A methionine on a short helical stretch, with prolines nearby on either side, is the most distinctive residue of the site considered here on VasD, a type VI secretion system protein from Niveibacterium. The binder is a 67-residue minibinder with an N-terminal loop and two helices. Each mutant is made from, and compared with, the best design so far, called the incumbent. All structures are computer models, and the effects on binding are predicted from their interfaces rather than measured.

Target sequence: MDGNAVIGSAADSALGVVGLKRANADTTTGFDEIPLRIHAARNLNAGADDKGTALVVRIYKLRGIDAFLSMPPEAAMLPVKEKEALGADLIEVREIVLTPNQQLEVKEKVSREAGFIAMAGQFRNPAASRWRVAFDRGAAAKSGVLVAAHACAFSVGAGAPIGWKEAQATRLAAARCGAPDDDTK

Starting binder sequence: QFPFAKSPEEEELFARYRFATIFRLLREALESGKISEERYRELVENLARSERQYFREFEERRRARAQ

Predicted structure:
């Protein structure tokens, strides 16, 4: 079964060949390559019937993080609102689509101008905060990033999500669709 | 649904944009060779069924509210 979220590596395929000018610069200056893995659950973006549906994920390269962490979910759904919310922090954004049970692995190329790599899922009924997640670029380049996408929230298997309590990072049960997160977490 | 939508009109805008975005990304994946034509047809058929069901239910909610 072909992967549904393979579109994220198109630029890397052009850079993986000996003699690529950008690849040479990226391995010594200017860019980090971050191992990024995204695993989609069986119930990805499901509603009450627990049947998984496709999820649009936007992947961001950002100078600063405060605007992203304050952004409401509707901003990630409309590019005009997204640009208004993120302003000068937004260096690059790209879209992928995930389907239930899909596993995506890419080497995400991130300018060292960006302090952060982040993502937002366009969940139909998002959890209050965990519909988006962000990582420090330098730390992510060292550890890699593993994110799982579930019915209404992300969880993190590798990497250190900014602003999440450690228990939230690995536990899906604390996220409730369409409801505020548990304040004790 | 879209719990952050403030009106049925806003909900419809968000829903239409989301479905259109997924259709576009699937076509781009096909055109760039990331997915096969067979996989593309499966995904598009599933998405179209979901879209029809969503807007059927949406219209039922609008009609019930207008009463």
């Amino acid at each position: 079964m072909d992967g549904n979220a393979v579109i994220g590596s198109a630029a890397d395929s052009a850079l993986g060949v000996v003699g690529l000018k950008r690849a040479n610069a990226d391995t010594t200056t200017g860019f980090d390559e971050i191992p990024l893995r995204i695993h989609a659950a069986r119930n990805l973006n499901a509603g009450a019937d627990d049947k998984g549906t496709a999820l649009v994920v936007r992947i961001y390269k950002l100078r600063g993080i405060d605007a992203f962490l304050s952004m409401p979910p509707e901003a990630a759904m409309l590019p005009v609102k997204e640009k208004e919310a993120l302003g000068a922090d937004l260096i690059e954004v790209r879209e992928i689509v995930l389907t239930p049970n899909q596993q995506l692995e890419v080497k995400e190329k991130v300018s060292r101008e960006a302090g952060f790599i982040a993502m937002a899922g366009q969940f139909r009924n998002p959890a209050a905060s965990r519909w988006r997640v962000a990582f420090d670029r330098g730390a992510a380049a060292k550890s890699g990033v593993l994110v799982a996408a579930h019915a209404c929230a992300f969880s993190v298997g590798a990497g250190a999500p900014i602003g999440w309590k450690e228990a939230q990072a690995t536990r899906l049960a604390a996220a409730r669709c369409g409801a505020p997160d548990d304040d004790t977490k | 649904q879209f719990p952050f939508a403030k009106s049925p009109e806003e909900e419809e805008l968000f829903a239409r944009y989301r479905f259109a975005t997924i259709f576009r990304l699937l076509r781009e994946a096909l055109e760039s060779g990331k997915i096969s034509e067979e996989r593309y047809r499966e995904l598009v058929e599933n998405l179209a069924r979901s879209e029809r069901q969503y807007f059927r239910e949406f219209e039922e909610r609008r009609r019930a509210r207008a009463q």

At the start, that methionine, Met77, is surrounded by the binder's Phe2, Phe4 and Tyr17. The binder's first helix runs on past target Arg124 and across the strands bearing Val56, Glu95 and Val97.

For the L47V mutant, the predicted strength of binding grows. Neither leucine nor valine at this position in the second helix keeps a contact with the target, but the binder's Leu25 now meets target Gly8, while its Leu26 and Ala29 meet Ile7. The smaller side chain may act indirectly, by altering how the helices settle together. L47V is carried forward.

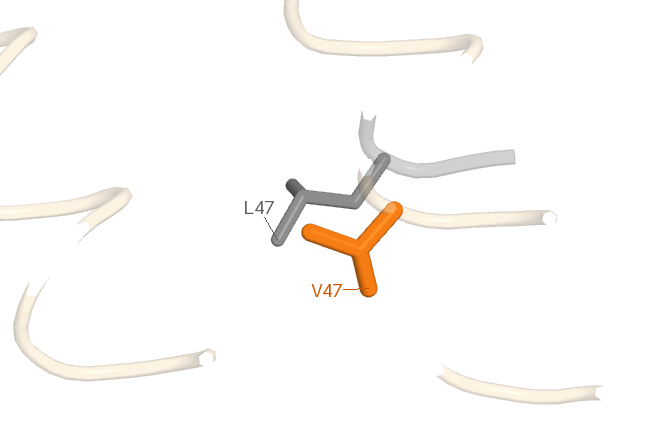
The L47V change, with the old side chain in gray and the new in orange; target residues, blue in close-ups, are too distant to be drawn here. Throughout, dashed lines are the polar contacts of just the one model drawn; the text counts only contacts that most of the models share.

R18Y is predicted to weaken binding. Arg18, in the first helix, only grazes the target, whereas tyrosine hydrogen-bonds to target Asn45 and the Ala54 backbone and lies against Met77, Gln122 and Arg124. However, the binder shifts and gives up its contacts with Ile7 and Gly8, suggesting that the rigid ring is accommodated at the expense of the wider fit.

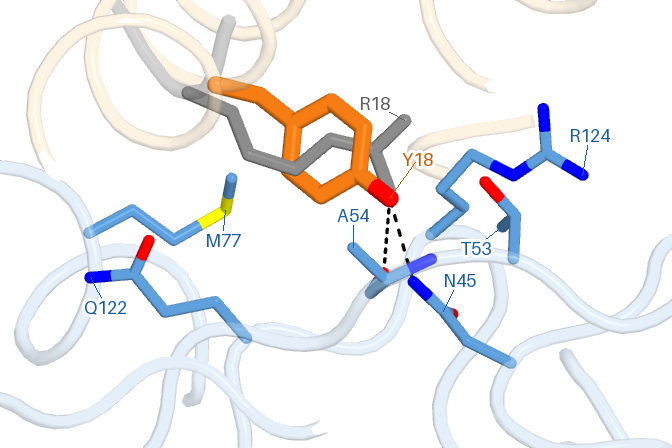
R18Y with target Asn45, Thr53, Ala54, Met77, Gln122 and Arg124.

With L25P, the binder is expected to hold the target far more loosely. Leu25 rests on target Gly8, Ser9, Glu95 and Val97, but the proline mutant cannot be placed reliably. Proline lacks the amide hydrogen that a helix needs, so it probably distorts the first helix as well as removing a hydrophobic contact.

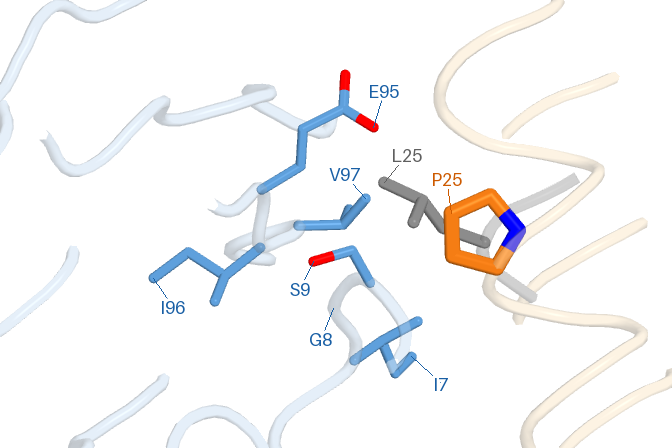
L25P, laid onto the earlier design's pose, with target Ile7, Gly8, Ser9, Glu95, Ile96 and Val97.

Carrying F4W, the binder is impaired in predicted binding relative to the incumbent. In the N-terminal loop, tryptophan covers the same target residues as phenylalanine: Pro73, Glu74, Met77 and Pro126. The larger ring finds no new partner, and the binder's Phe14, Leu25 and Leu26 lose contacts, perhaps because the extra bulk unsettles the first helix.

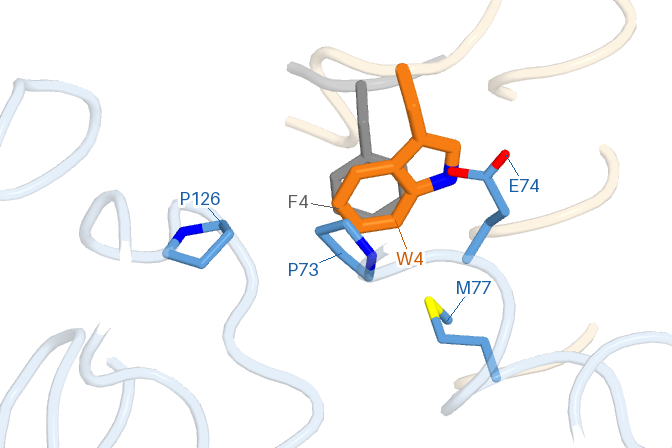
F4W beside target Pro73, Glu74, Met77 and Pro126.

The computed effect of K34M with Y54F is detrimental. Loop position 34 has no lasting target contact as either residue, and position 54, in the second helix, only brushes target Arg124 with either ring. Losses elsewhere include the salt bridge between binder Glu57 and Arg124. That may contribute, but neither change can be blamed individually.

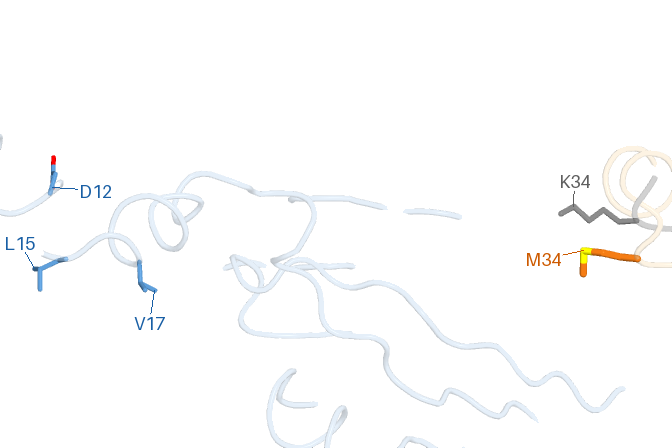
K34M with target Asp12, Leu15 and Val17.

When Q1S and R24I are introduced into the incumbent, modelled binding declines sharply. Beforehand, the terminal Gln1 lightly touches target Arg124 and Asn125, and Arg24 in the first helix forms a salt bridge with target Glu95; afterwards, no dependable arrangement emerges. Isoleucine cannot pair with a carboxylate, which is a plausible cause, although the two changes are not separated.

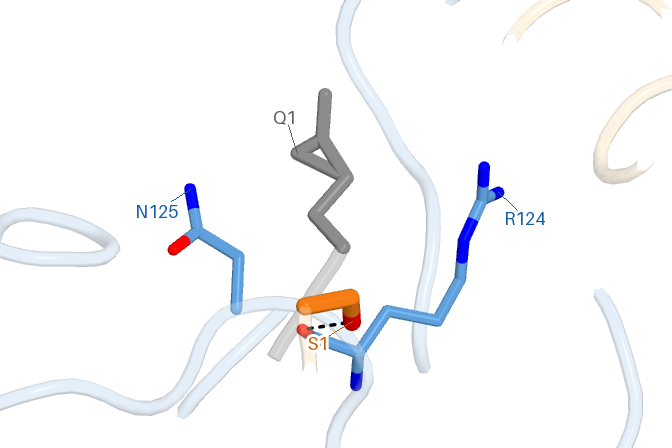
Q1S near target Arg124 and Asn125.

For the F14Y mutant, the expected strength of binding grows. This ring in the first helix lies against target Glu74, Met77 and Leu78 both before and after. Tyrosine preserves that packing and adds a hydroxyl, which may suit a patch bordered by the charged Glu74 and Lys81. Although binder Glu57 loses its salt bridge to Arg124, F14Y joins L47V in the incumbent.

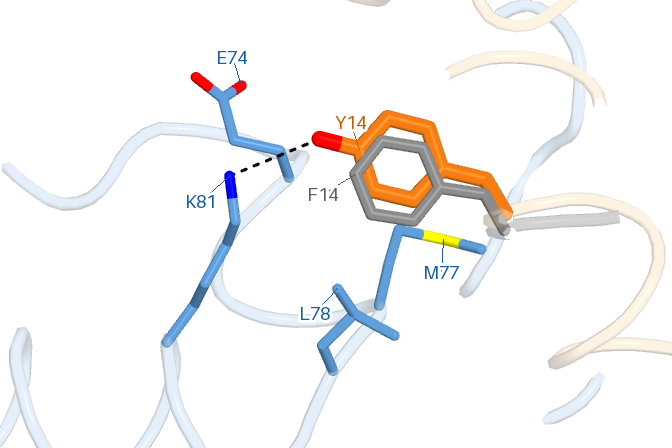
F14Y with target Glu74, Met77, Leu78 and Lys81.

L25F together with K34Y greatly weakens predicted binding. The incumbent's Leu25 sits on target Glu95 and Val97, while Lys34 has no stable partner; the mutant's position on the target is uncertain. Phenylalanine may be too bulky for the place leucine occupies, though a contribution from Tyr34 cannot be excluded.

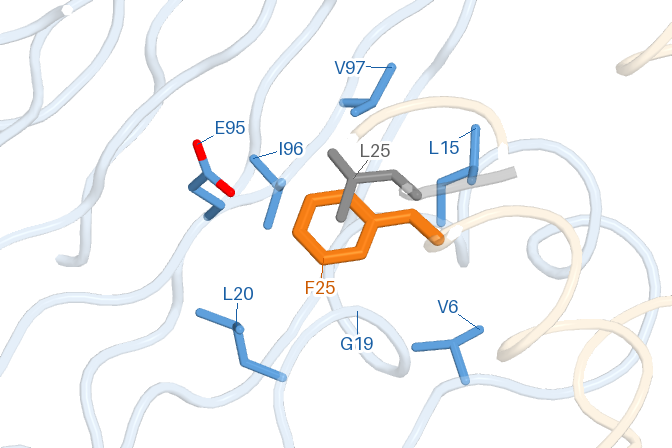
L25F with target Val6, Leu15, Gly19, Leu20, Glu95, Ile96 and Val97.

With R24K, the binder is predicted to grip the target much more loosely. Lysine retains the salt bridge to target Glu95, so the contacts do not explain the loss. Arginine's longer reach and broader hydrogen-bonding group may matter in a way that charge alone does not capture.

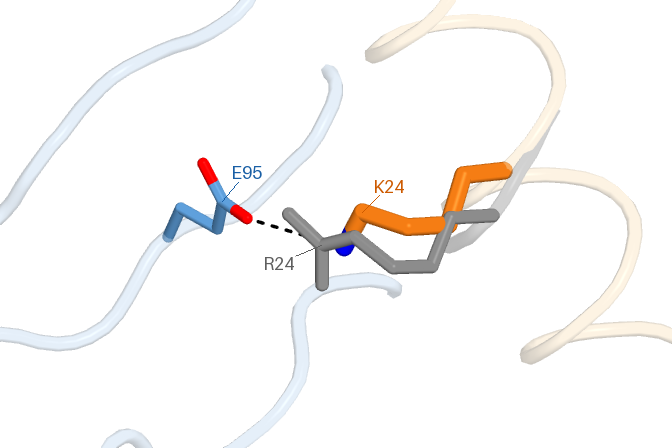
R24K opposite target Glu95.

Carrying R18Y and N46H, the binder is severely impaired in modelled binding. Arg18's hydrogen bond to the target's Ala54 backbone gives way to a tyrosine that bonds to Asn45 and leans on Met77 and Arg124. In the second helix, His46 touches and hydrogen-bonds to target Thr53, where asparagine had no persistent contact. Yet the binder moves, as with R18Y alone, and its Tyr14 and Ile22 part from Met77 and Val56 respectively. New hydrogen bonds apparently do not compensate for the displacement.

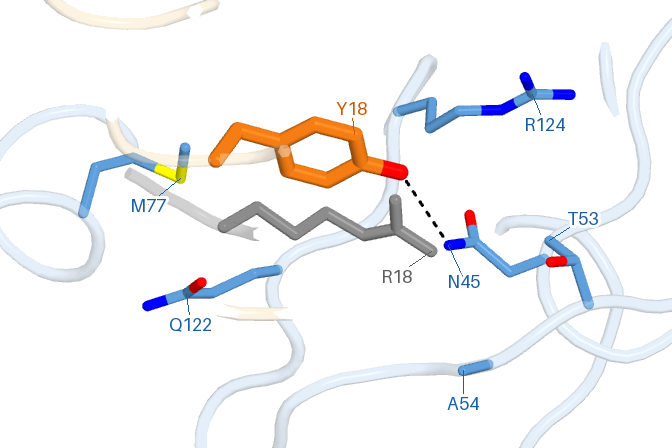
R18Y in the double mutant, with target Asn45, Thr53, Ala54, Met77, Gln122 and Arg124.

The predicted effect of T21R on binding is strongly detrimental. Thr21, midway along the first helix, fits against target Val56, and with arginine there the complex has no trustworthy geometry. A long, charged side chain probably cannot be housed where a compact one meets a hydrophobic surface.

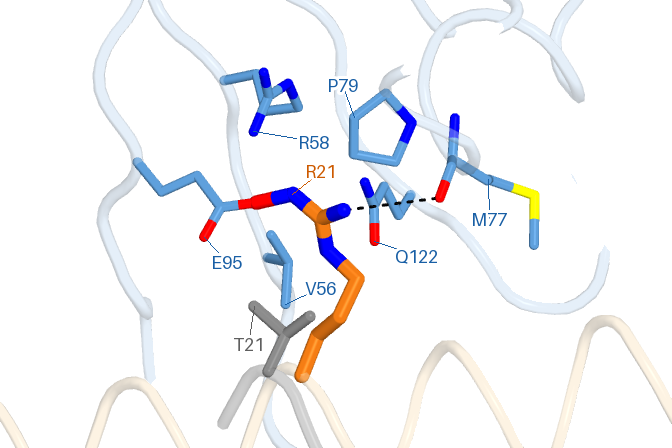
T21R with target Val56, Arg58, Met77, Pro79, Glu95 and Gln122.

When F2Y is introduced into the incumbent, computed binding improves. Either ring in this loop position lies on target Met77 and Arg124, and the main-chain hydrogen bond to Arg124 persists. The unchanged contacts offer no clear reason for the gain. F2Y is carried forward.

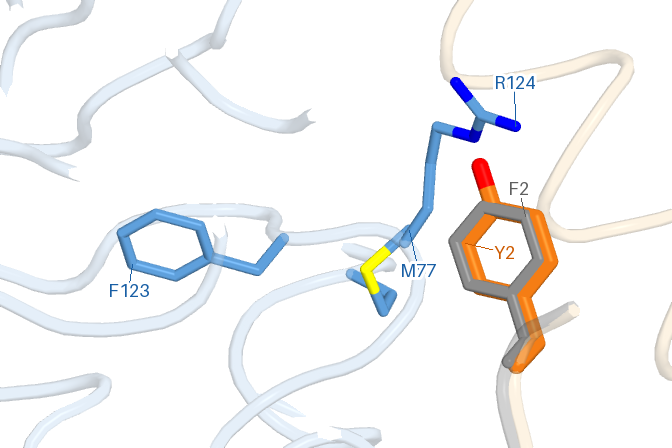
F2Y beside target Met77, Phe123 and Arg124.

For the L13R mutant, the predicted strength of binding shrinks markedly. Leu13, early in the first helix, touches target Leu78, whereas arginine finds no steady partner; binder Leu25 also loses contact with Ile96. Placing a charge beside the target's leucine is a likely source of the penalty.

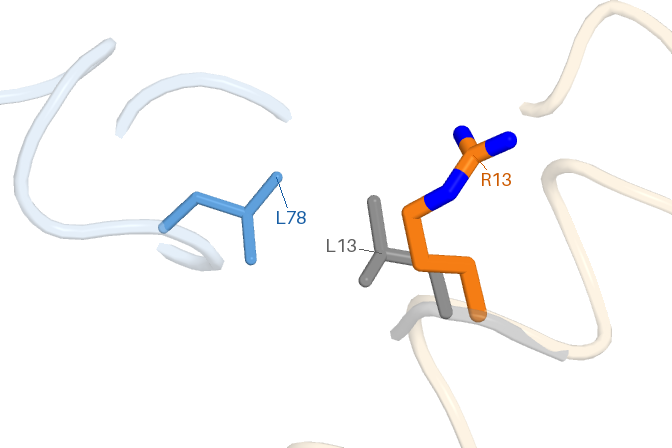
L13R near target Leu78.

Y2F combined with R18M is expected to improve binding. The restored Phe2 keeps the contacts that tyrosine made. Arg18's hydrogen bonds to target Thr53 and the Ala54 backbone are replaced by methionine packing against Arg124. Elsewhere, binder Tyr17, Leu25 and Leu43 gain contacts, while Glu10, Leu13 and Ile22 lose some.

Because Y2F merely undoes F2Y, this mutant differs from the lower-ranked incumbent that preceded F2Y by R18M alone, so the methionine can be credited. A flexible, neutral chain plausibly lies along Arg124 without the repulsion of arginine or the rigid bulk of tyrosine. Both changes pass into the incumbent.

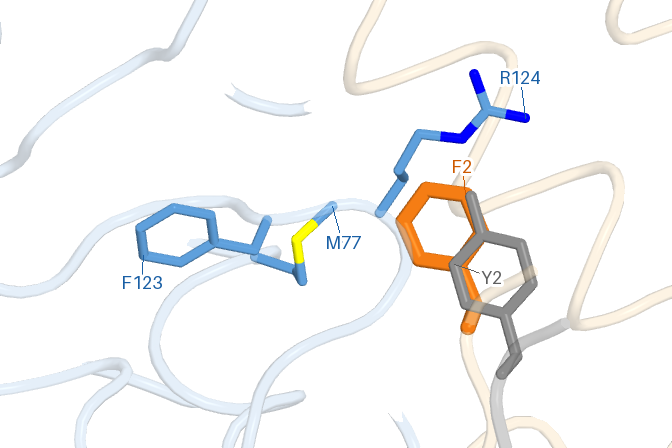
Y2F beside target Met77, Phe123 and Arg124.

With A29F, the modelled binder holds the target far more loosely. Ala29, late in the first helix, just reaches target Ile7, whereas phenylalanine settles on Val97. An added hydrophobic contact does not account for the decline, although the ring may crowd this edge of the interface.

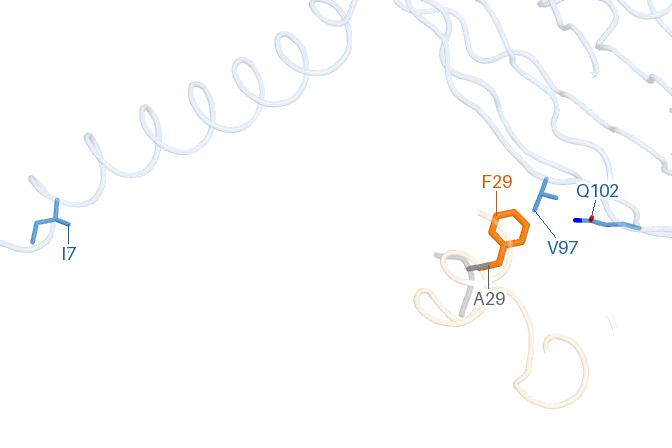
A29F with target Ile7, Val97 and Gln102.

Carrying Q1I, the binder is greatly impaired in predicted binding. The main-chain hydrogen bond between Gln1 and target Arg124 is exchanged for one from the Ile1 backbone to Asn125. Binder Met18 and Tyr54 also leave Arg124, and Asn46 loses its hydrogen bond to the target's Gly52 backbone. A branched, nonpolar terminus may thus disturb the whole arrangement around Arg124.

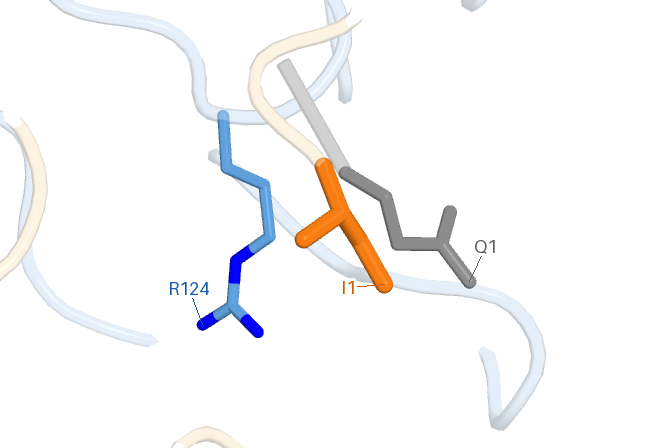
Q1I next to target Arg124.

The computed effect of L25S on binding is strongly detrimental. Leucine spans target Val56, Glu95 and Val97, while serine reaches only Val97. The small polar side chain presumably leaves much of this strand surface uncovered.

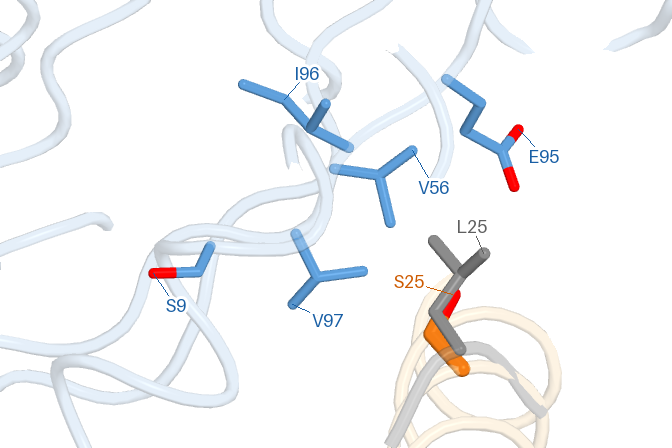
L25S with target Ser9, Val56, Glu95, Ile96 and Val97.

The highest-ranked design in the series carries F14Y, R18M and L47V, and is predicted to bind far better than the starting binder, with a confidently modelled interface.

Its sequence: QFPFAKSPEEEELYARYMFATIFRLLREALESGKISEERYRELVENVARSERQYFREFEERRRARAQ

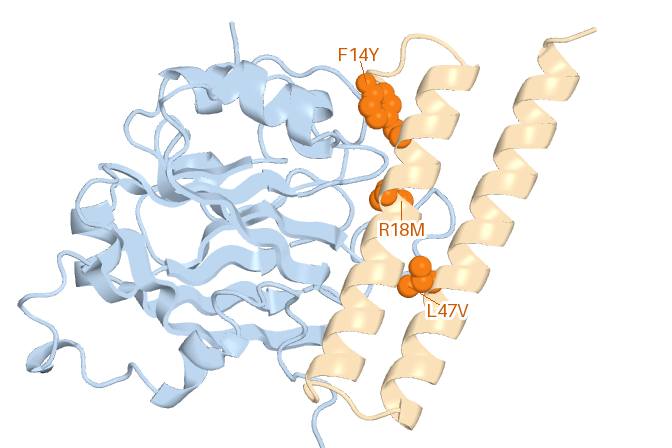
The whole final complex, with the target in pale blue, the binder in pale orange and the side chains changed by F14Y, R18M and L47V as orange spheres.

The predictions favor a binder that surrounds the target's Pro73 to Pro79 stretch, especially Met77, with aromatic rings. These are phenylalanine or tyrosine at binder position 2, phenylalanine rather than tryptophan at 4, and tyrosines at 14 and 17, with Tyr14 hydrogen-bonding to target Lys81 in the final model. Tyr2 ranks above Phe2 alongside Arg18 but is untested with Met18. Target Arg124 is best met by main-chain hydrogen bonds from Gln1 and Phe2 and by packing from Tyr54 and a neutral, flexible Met18.

Over the target's strands, the models favor a compact Thr21 against Val56, arginine specifically at 24 against Glu95, and a medium-sized aliphatic Leu25 across Val56 and Val97. At the margins they prefer leucine at 13 and alanine at 29, and away from the interface valine at 47. They disfavor arginine at 13 or 21, tyrosine at 18, isoleucine at 1, a large ring at 29, and proline, serine or possibly phenylalanine at 25.